Designing a nanobody against a thioesterase

The target is a thioesterase from Flavisolibacter tropicus, possibly a single domain of it. The site is a set of mixed polar and nonpolar strands with their adjoining loops.

Target sequence: MKHPLKFRLFLLSKLPAAYFAGLRFVKADATTCIVSVPFKWFTKNPFGSIYFACLSMAAEMTTGALAMAAIYKRPQRVSMLIVQSEAQYFKKAKSTIQFVCNEGKRIAAAVEEAILAGNSSVTVQSRGINKEGEEVASFSFTWSFKAVRKA

Starting nanobody, 123 residues: QVQLQESGGGLVQAGGSLRLSCTASGRLDNVLNLGWFRQAPGKEREFVATVLISDGNTDYADSVKGRFTISRDNAKNTVYLQMNSLKPEDTAVYYCAAMEVTRDSSSLLWAYWGQGTQVTVSS

Modelled complex:
């Protein structure tokens, strides 16, 4: 689990939009990542629910954190980039939403494929769960990985 | 495996107060939220309040906002529900629950439940 203060400092410096939206790691290991997004003034839309971009940001963070963790473990340099995203919205998000991605193994496998073959891609899912335990949104992100070859 | 034990239920007159307690034990490292649900006679179980363990963030059902307060003892695995300005419609069995990641880690759900404690509000 990442240290909460270090995560907040990382967001402020590298992803200030996520910092001001109040994203926090709830749980993070090699296979699973959970990120929360609060319902508050900065994250509201005019209709009294969480702005969809803030939902997307939290959902993407769950997959991006797993990707960064997989790359960090490797001595090879690998770049990462989202090339496609898709979303479905099922219920209004009017409370803190927890986004969960369990696809760390698939992401790590895609990173390994990029190291062996030069590039790879993988599509992974992140689901947003409200305080009642109901799914409010589902996101899919396609990550592209590229190995940076040395001479 | 998580065990949850409620206490503090009872009979109270309308306008009164009660405080429920729930102690969690067992393997708590995957528990993300603790919370309270209730079920009135002839009705479906409904969400009441929750606290997120990682940051203390709380959420409430609209029907109890401003009257009920969930809190947690940081040193203990205990959550409380302070119920003020009680109404006859608050009469129900109150259940403590714990939210955990599903077995396949694809979602979250309220996986563990206490046996419940009866709250009766007389008019």
């Amino acid at each position: 689990m990442k240290h909460p203060l270090k995560f907040r400092l990382f967001l402020l410096s590298k992803l200030p939009a996520a910092y001001f939206a109040g994203l926090r790691f709830v749980k993070a290991d090699a296979t699973t990542c959970i990120v929360s997004v609060p319902f508050k003034w900065f994250t509201k839309n005019p209709f009294g629910s969480i702005y969809f971009a803030c939902l997307s940001m939290a959902a993407e963070m769950t997959t991006g954190a797993l990707a960064m963790a997989a790359i960090y473990k490797r001595p090879q340099r690998v770049s990462m980039l989202i090339v496609q995203s898709e979303a479905q919205y099922f219920k209004k998000a009017k409370s803190t939403i927890q986004f969960v991605c369990n696809e760390g193994k698939r992401i790590a496998a895609a990173v390994e494929e990029a190291i062996l073959a030069g590039n790879s891609s993988v599509t992974v899912q992140s689901r947003g769960i409200n305080k009642e335990g109901e799914e409010v949104a589902s996101f899919s992100f396609t990550w592209s990985f590229k190995a940076v070859r040395k001479a | 495996q998580v065990q949850l034990q409620e206490s503090g239920g009872g009979l109270v007159q309308a306008g009164g107060s009660l405080r429920l307690s729930c102690t969690a034990s067992g393997r708590l490292d995957n528990v993300l939220n603790l919370g309270w649900f209730r079920q009135a006679p002839g009705k479906e179980r409904e969400f009441v309040a929750t606290v997120l363990i990682s940051d203390g963030n709380t959420d409430y059902a609209d029907s109890v906002k401003g009257r009920f307060t969930i809190s947690r003892d940081n040193a203990k695995n205990t959550v409380y529900l302070q119920m003020n300005s009680l109404k006859p419609e608050d009469t129900a069995v109150y259940y403590c629950a714990a939210m955990e990641v599903t077995r396949d880690s694809s979602s979250l759900l309220w996986a563990y439940w206490g046996q419940g404690t009866q709250v009766t509000v007389s008019s």

All structures and binding effects here are computed, and none comes from experiment. Numbering runs sequentially along each chain, not by an antibody scheme. Residues are the binder's unless marked as the target's. Each round is compared with the reference, the best design so far.

1. Q: Up, down or flat: predicted binding after S105T+L108F? A: Far down. In CDR3, S105 grazes target T32, V100 and N102, while L108 packs against target Q98 and I129. Both replacements add bulk and may crowd the site. No reliable pose emerges.

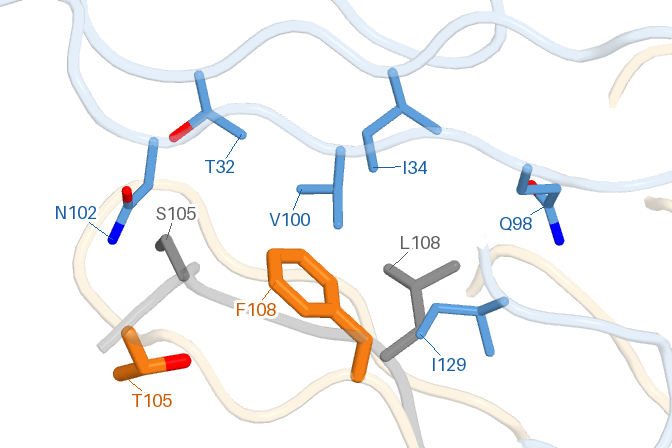
S105T+L108F laid onto the earlier pose near target T32, Q98, V100 and I129, with old side chains gray, new ones orange and target residues blue. Each close-up shows one of several predicted models, with close polar atoms joined by dashes; some don't hold up in repeat predictions, and the text doesn't count them.

2. Q: How would a binder carrying L32V+D104W+S106A be expected to fare? A: Much worse than the reference. L32 in CDR1 and S106 in CDR3 make only glancing contacts, and D104 has a backbone hydrogen bond with target N102. The variant's placement is uncertain, so contacts cannot explain the loss.

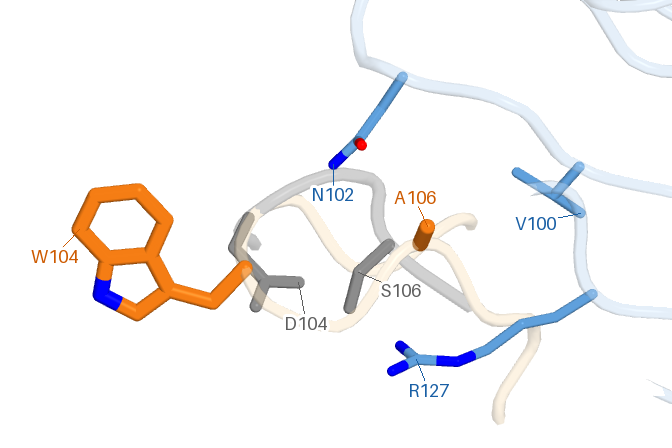
D104W and S106A near target V100, N102 and R127.

3. Q: Is modelled complex formation favoured or disfavoured by L32D+D59K? A: Strongly disfavoured, with no dependable pose. D59 in CDR2 lies against target K131, which a lysine could repel. L32D also puts charge near the nonpolar target V26 and I34.

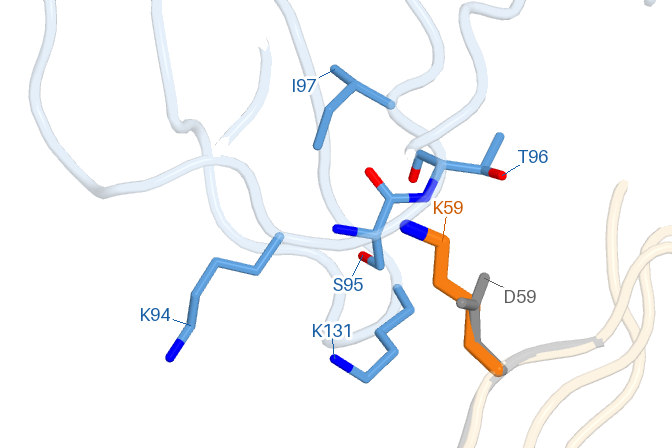
D59K laid onto the earlier pose near target T96 and K131.

4. Q: What's the predicted binding verdict on N33K+D59V+L108S? A: Unfavourable: much weaker binding, and no convincing pose. The changes replace N33, which hydrogen-bonds to target Q98 from CDR1, remove the acid beside target K131, and shrink the leucine covering target I129. Any could be responsible.

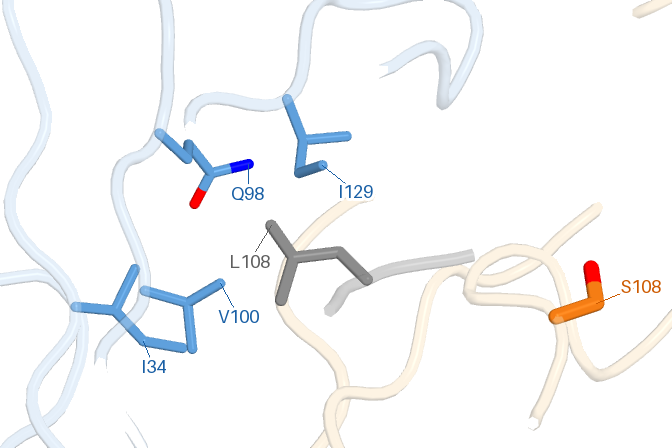
L108S laid onto the earlier pose near target Q98, V100 and I129.

5. Q: Does N33F+N57D+L108I send computed binding up, down or nowhere? A: Sharply down, leaving the pose unresolved. Phenylalanine cannot reproduce N33's hydrogen bond to target Q98. N57D adds charge where CDR2 bonds to target T96, and isoleucine branches differently from the leucine it replaces.

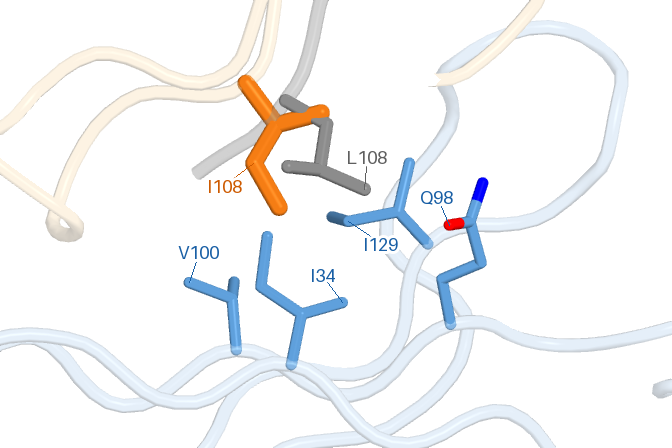
L108I laid onto the earlier pose near target Q98, V100 and I129.

6. Q: Were the binder to carry N33Y+N57S, how would it fare? A: Likely far worse than the reference. The asparagines hydrogen-bond to target Q98 and T96, respectively. Both replacements can form such bonds, but tyrosine may be too large or serine too short. No trustworthy pose is found.

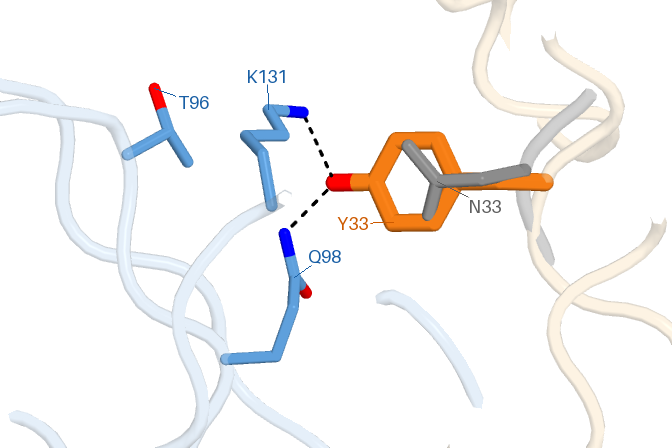
N33Y near target T96, Q98 and K131.

7. Q: Do predictions favour or disfavour the complex with D59E+D104L+L108P? A: They heavily disfavour it and settle on no pose. D59E keeps the charge near target K131 but extends it. D104L removes an acid near target N102, and proline may bend CDR3 where L108 meets target I129.

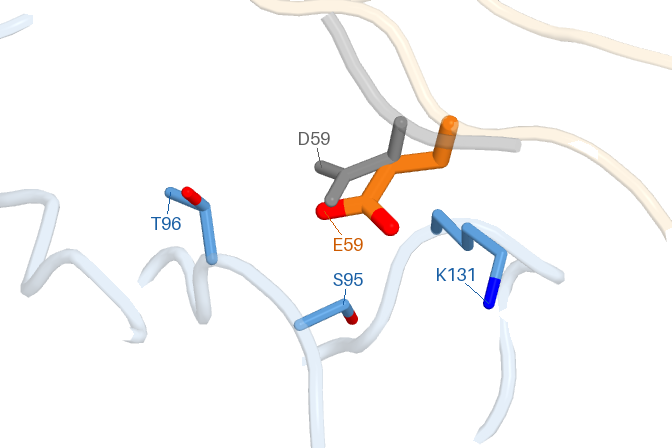
D59E near target S95, T96 and K131.

8. Q: What's the computed verdict on D104E+S106V+S107R? A: Unfavourable: far weaker binding, without a credible pose. S106 and S107 only brush the target's V100 region. Larger residues may not fit there, and arginine adds positive charge near target R127.

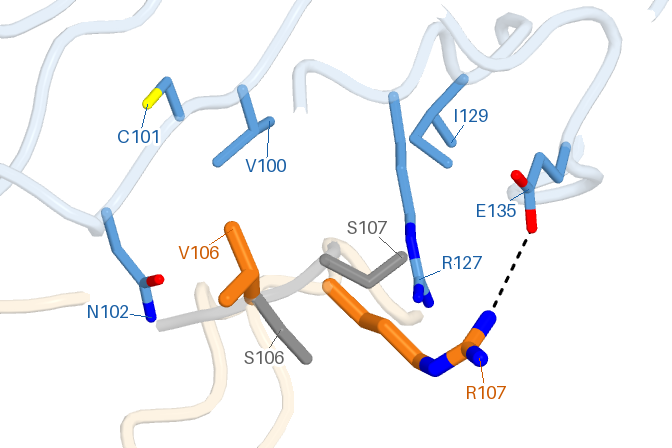
S106V and S107R near target V100, R127 and I129.

9. Q: Up, down or flat: modelled binding after S106V+L108F? A: Steeply down, again with uncertain placement. Both changes enlarge CDR3 where it faces target V100 and I129. Crowding is plausible, but neither change is tested alone.

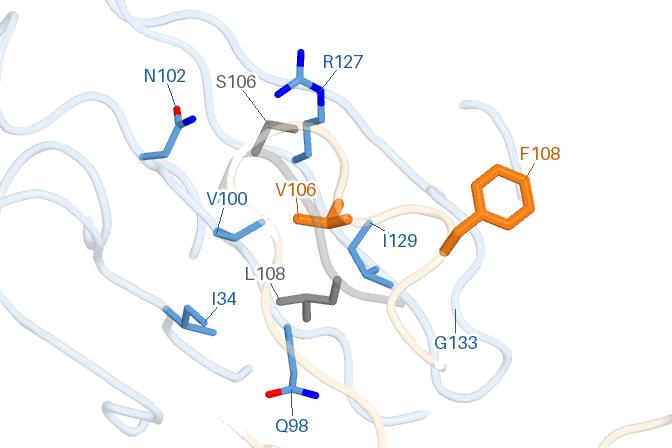
S106V+L108F laid onto the earlier pose near target Q98, V100, R127 and I129.

10. Q: How is a binder with L52R+S106G expected to compare? A: Better than the reference. In CDR2, R52 keeps leucine's packing against target V26, and its polar tip adds hydrogen bonds to target S36 and Q98. G106 still touches only lightly, but its flexibility may help R103 and S105 make new backbone bonds with target N102 and R127. N30 and N57 lose their bonds to target K27 and T96, and D55 stops packing against target R24. Both changes carry forward.

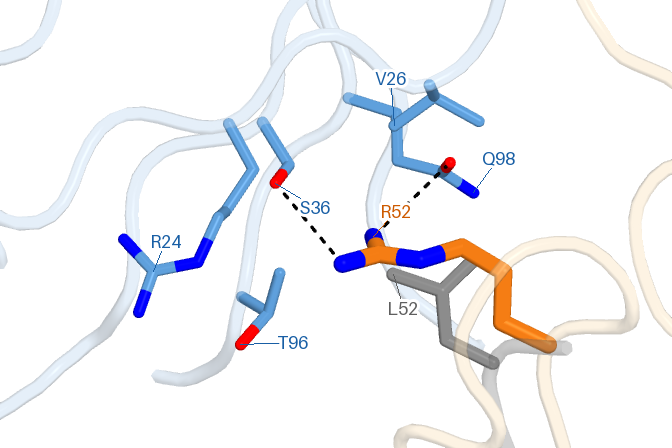
L52R near target V26, S36 and Q98.

11. Q: Is predicted complex formation favoured or disfavoured by L32M+G106K? A: Disfavoured. M32 packs against target K27 and I34, as L32 now does, and K106 gains no firm contact. R52 loses its bond to target Q98, while the backbone bond with target N102 passes from R103 to T102. The lysine may be displacing the loop.

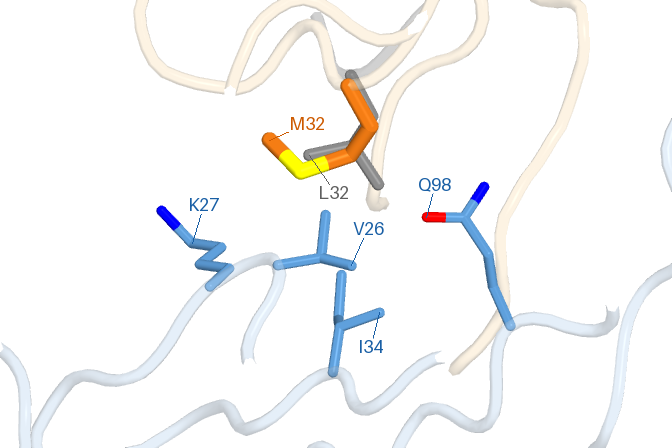
L32M near target V26, K27 and I34.

12. Q: What's the modelled verdict on N30D+R52I+S105Q? A: Favourable: stronger binding. D30 in CDR1 turns a faint contact with target K27 into a salt bridge. I52 gives up arginine's hydrogen bonds but packs against target V26 and Q98, and L32 also reaches target V26. Q105 keeps the backbone bond with target R127. Charge pairing and packing may outweigh the lost bonds. All three changes carry forward.

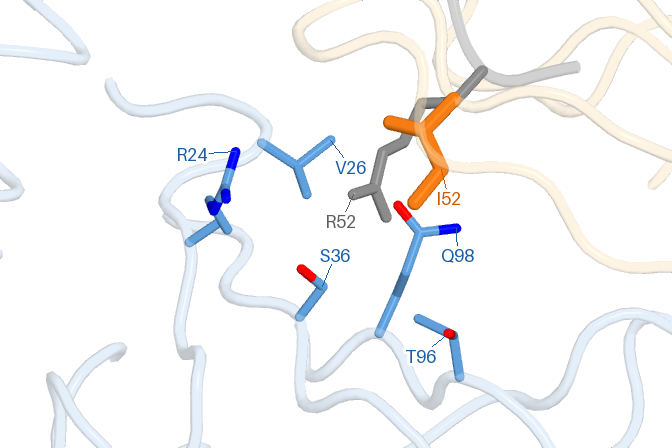
R52I near target V26, S36 and Q98.

13. Q: Up, down or flat: expected binding after N57H+S107F+L108Q? A: Far down, and no pose is convincing. N57 and S107 have only marginal contacts, whereas L108 now covers target Q98, V100 and I129. Polar glutamine may suit that largely greasy patch poorly, or the new rings may intrude.

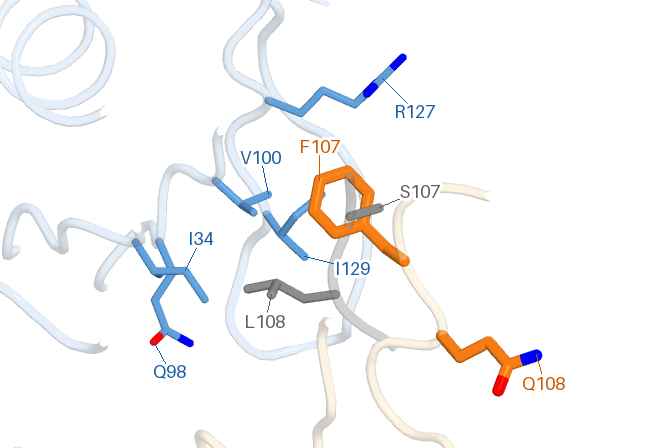
S107F and L108Q laid onto the earlier pose near target Q98, V100 and I129.

14. Q: Were the binder to carry L32N+I52R+V101I, how would it fare? A: Likely better than the reference. N32 trades packing against target V26, K27 and I34 for a hydrogen bond to target Q98. R52 restores the bonds to target S36 and Q98. In CDR3, the longer I101 extends valine's contact with target I34 to target K27, perhaps compensating for the departed leucine. The binder's D29 backbone bond and D30 salt bridge with target K27 both go. This trio joins the reference.

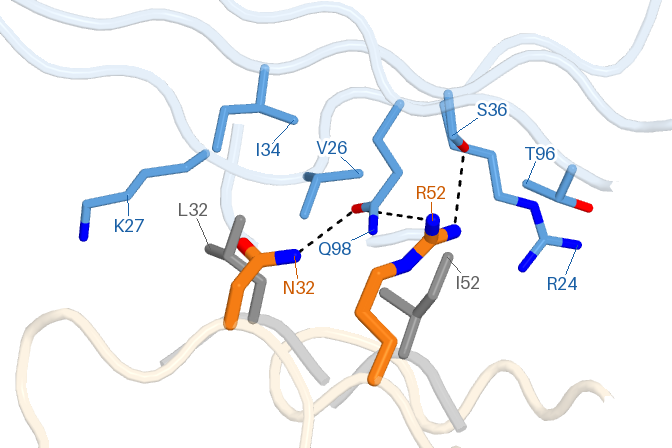
L32N and I52R near target V26, I34, S36 and Q98.

15. Q: Is the computed complex favoured or disfavoured by R103E+Q105T+S107W? A: Strongly disfavoured. R103, despite a like charge nearby in target K27, forms a salt bridge with target D29 and hydrogen bonds to target T31 and T32. E103 keeps only the backbone bond with target N102, and T105 keeps that with target R127. W107 adds packing against target I129 and E135 and a bond to the target G133 backbone, apparently too little to offset the charge reversal.

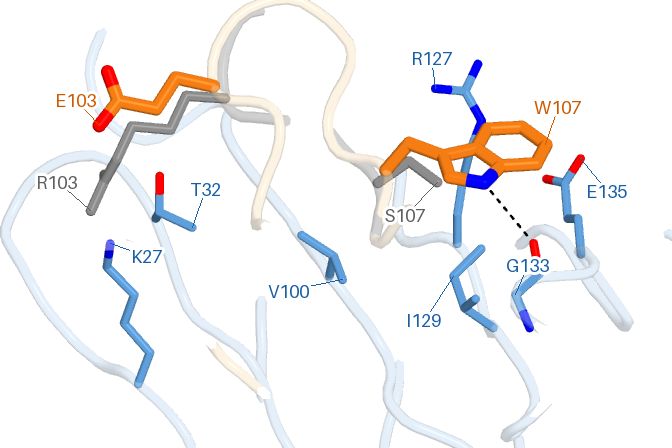
R103E and S107W near target K27, T32, I129 and E135.

16. Q: What's the predicted verdict on D104G+G106P+L108N? A: Unfavourable: much weaker binding. G104 still skims target N102, and P106 brushes only target R127. N108 leaves the leucine's patch to meet target G133 and the target E132 backbone. R52 loses target Q98 and I101 loses target K27. The stiffer, more polar loop seems to seat poorly, even though D30's salt bridge returns and I101 and L109 find new packing.

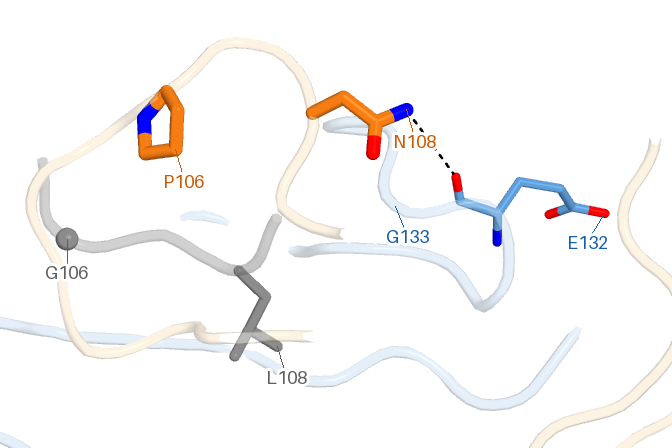
G106P and L108N near target E132 and G133, with the old binder laid onto the new pose.

17. Q: Up, down or flat: computed binding after N33Q+R52Y+L108A? A: Far down. Q33 keeps the bond to target Q98 and adds one to the target K131 backbone. Y52, however, only packs against target Q98, A108 makes no lasting contact, and D55 loses its salt bridge with target R24. These losses seem to outweigh scattered gains, including D30's renewed salt bridge.

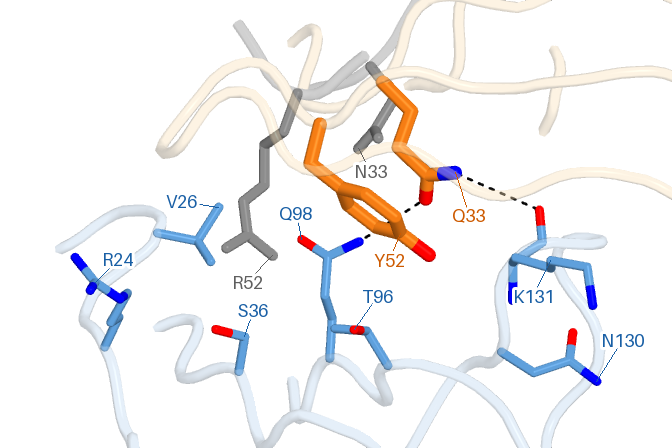
N33Q and R52Y near target V26, S36, Q98 and K131.

18. Q: How would a binder with I53R+T102I+Q105R be expected to fare? A: On par with the reference, which stays. Positions 53 in CDR2 and 102 in CDR3 have no steady target contact before or after. R105 keeps the bond with target R127, probably because it uses the backbone. D104 regains a backbone bond with target N102, to no evident benefit.

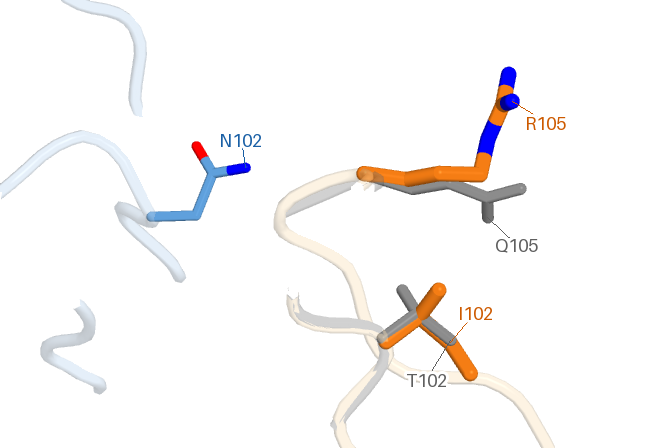
T102I and Q105R near target N102.

The best design comes from round 14 and carries N30D+L32N+L52R+V101I+S105Q+S106G. It has a confidently modelled interface and is predicted to bind far better than the start.

Final sequence: QVQLQESGGGLVQAGGSLRLSCTASGRLDDVNNLGWFRQAPGKEREFVATVRISDGNTDYADSVKGRFTISRDNAKNTVYLQMNSLKPEDTAVYYCAAMEITRDQGSLLWAYWGQGTQVTVSS

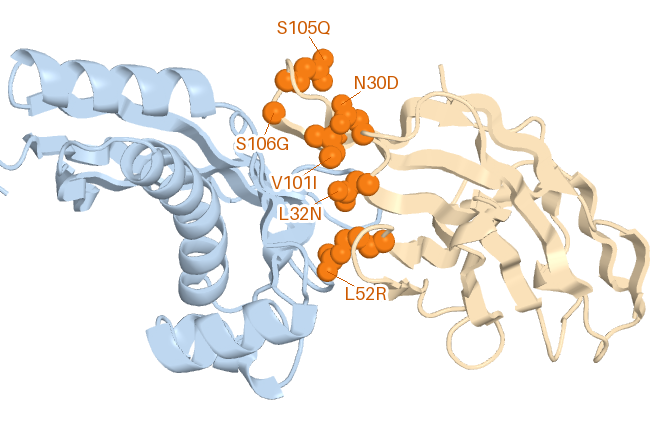
The final complex, with the target pale blue, the binder pale orange and side chains that differ from the start as orange spheres.

What does this target want? Since changes always come in groups, each preference is an inference. The predictions favour hydrogen bonding around target Q98, from N32, N33 and R52, the last also reaching target S36 and V26. They favour medium aliphatic side chains at I101 and L108, covering target I34, V100 and I129. R103 suits target D29, T31 and T32, and D55 pairs with target R24. D59, the framework's F47 and CDR3's W110 meet the target K131 loop, while position 105 holds target R127 through its backbone.

The predictions also favour keeping positions 106 and 107 small, as glycine and serine. They argue against reversing the charge at 103 and against replacing N33, D59 or L108: every variant altering one of these is computed to bind much worse, even when the substitution is conservative.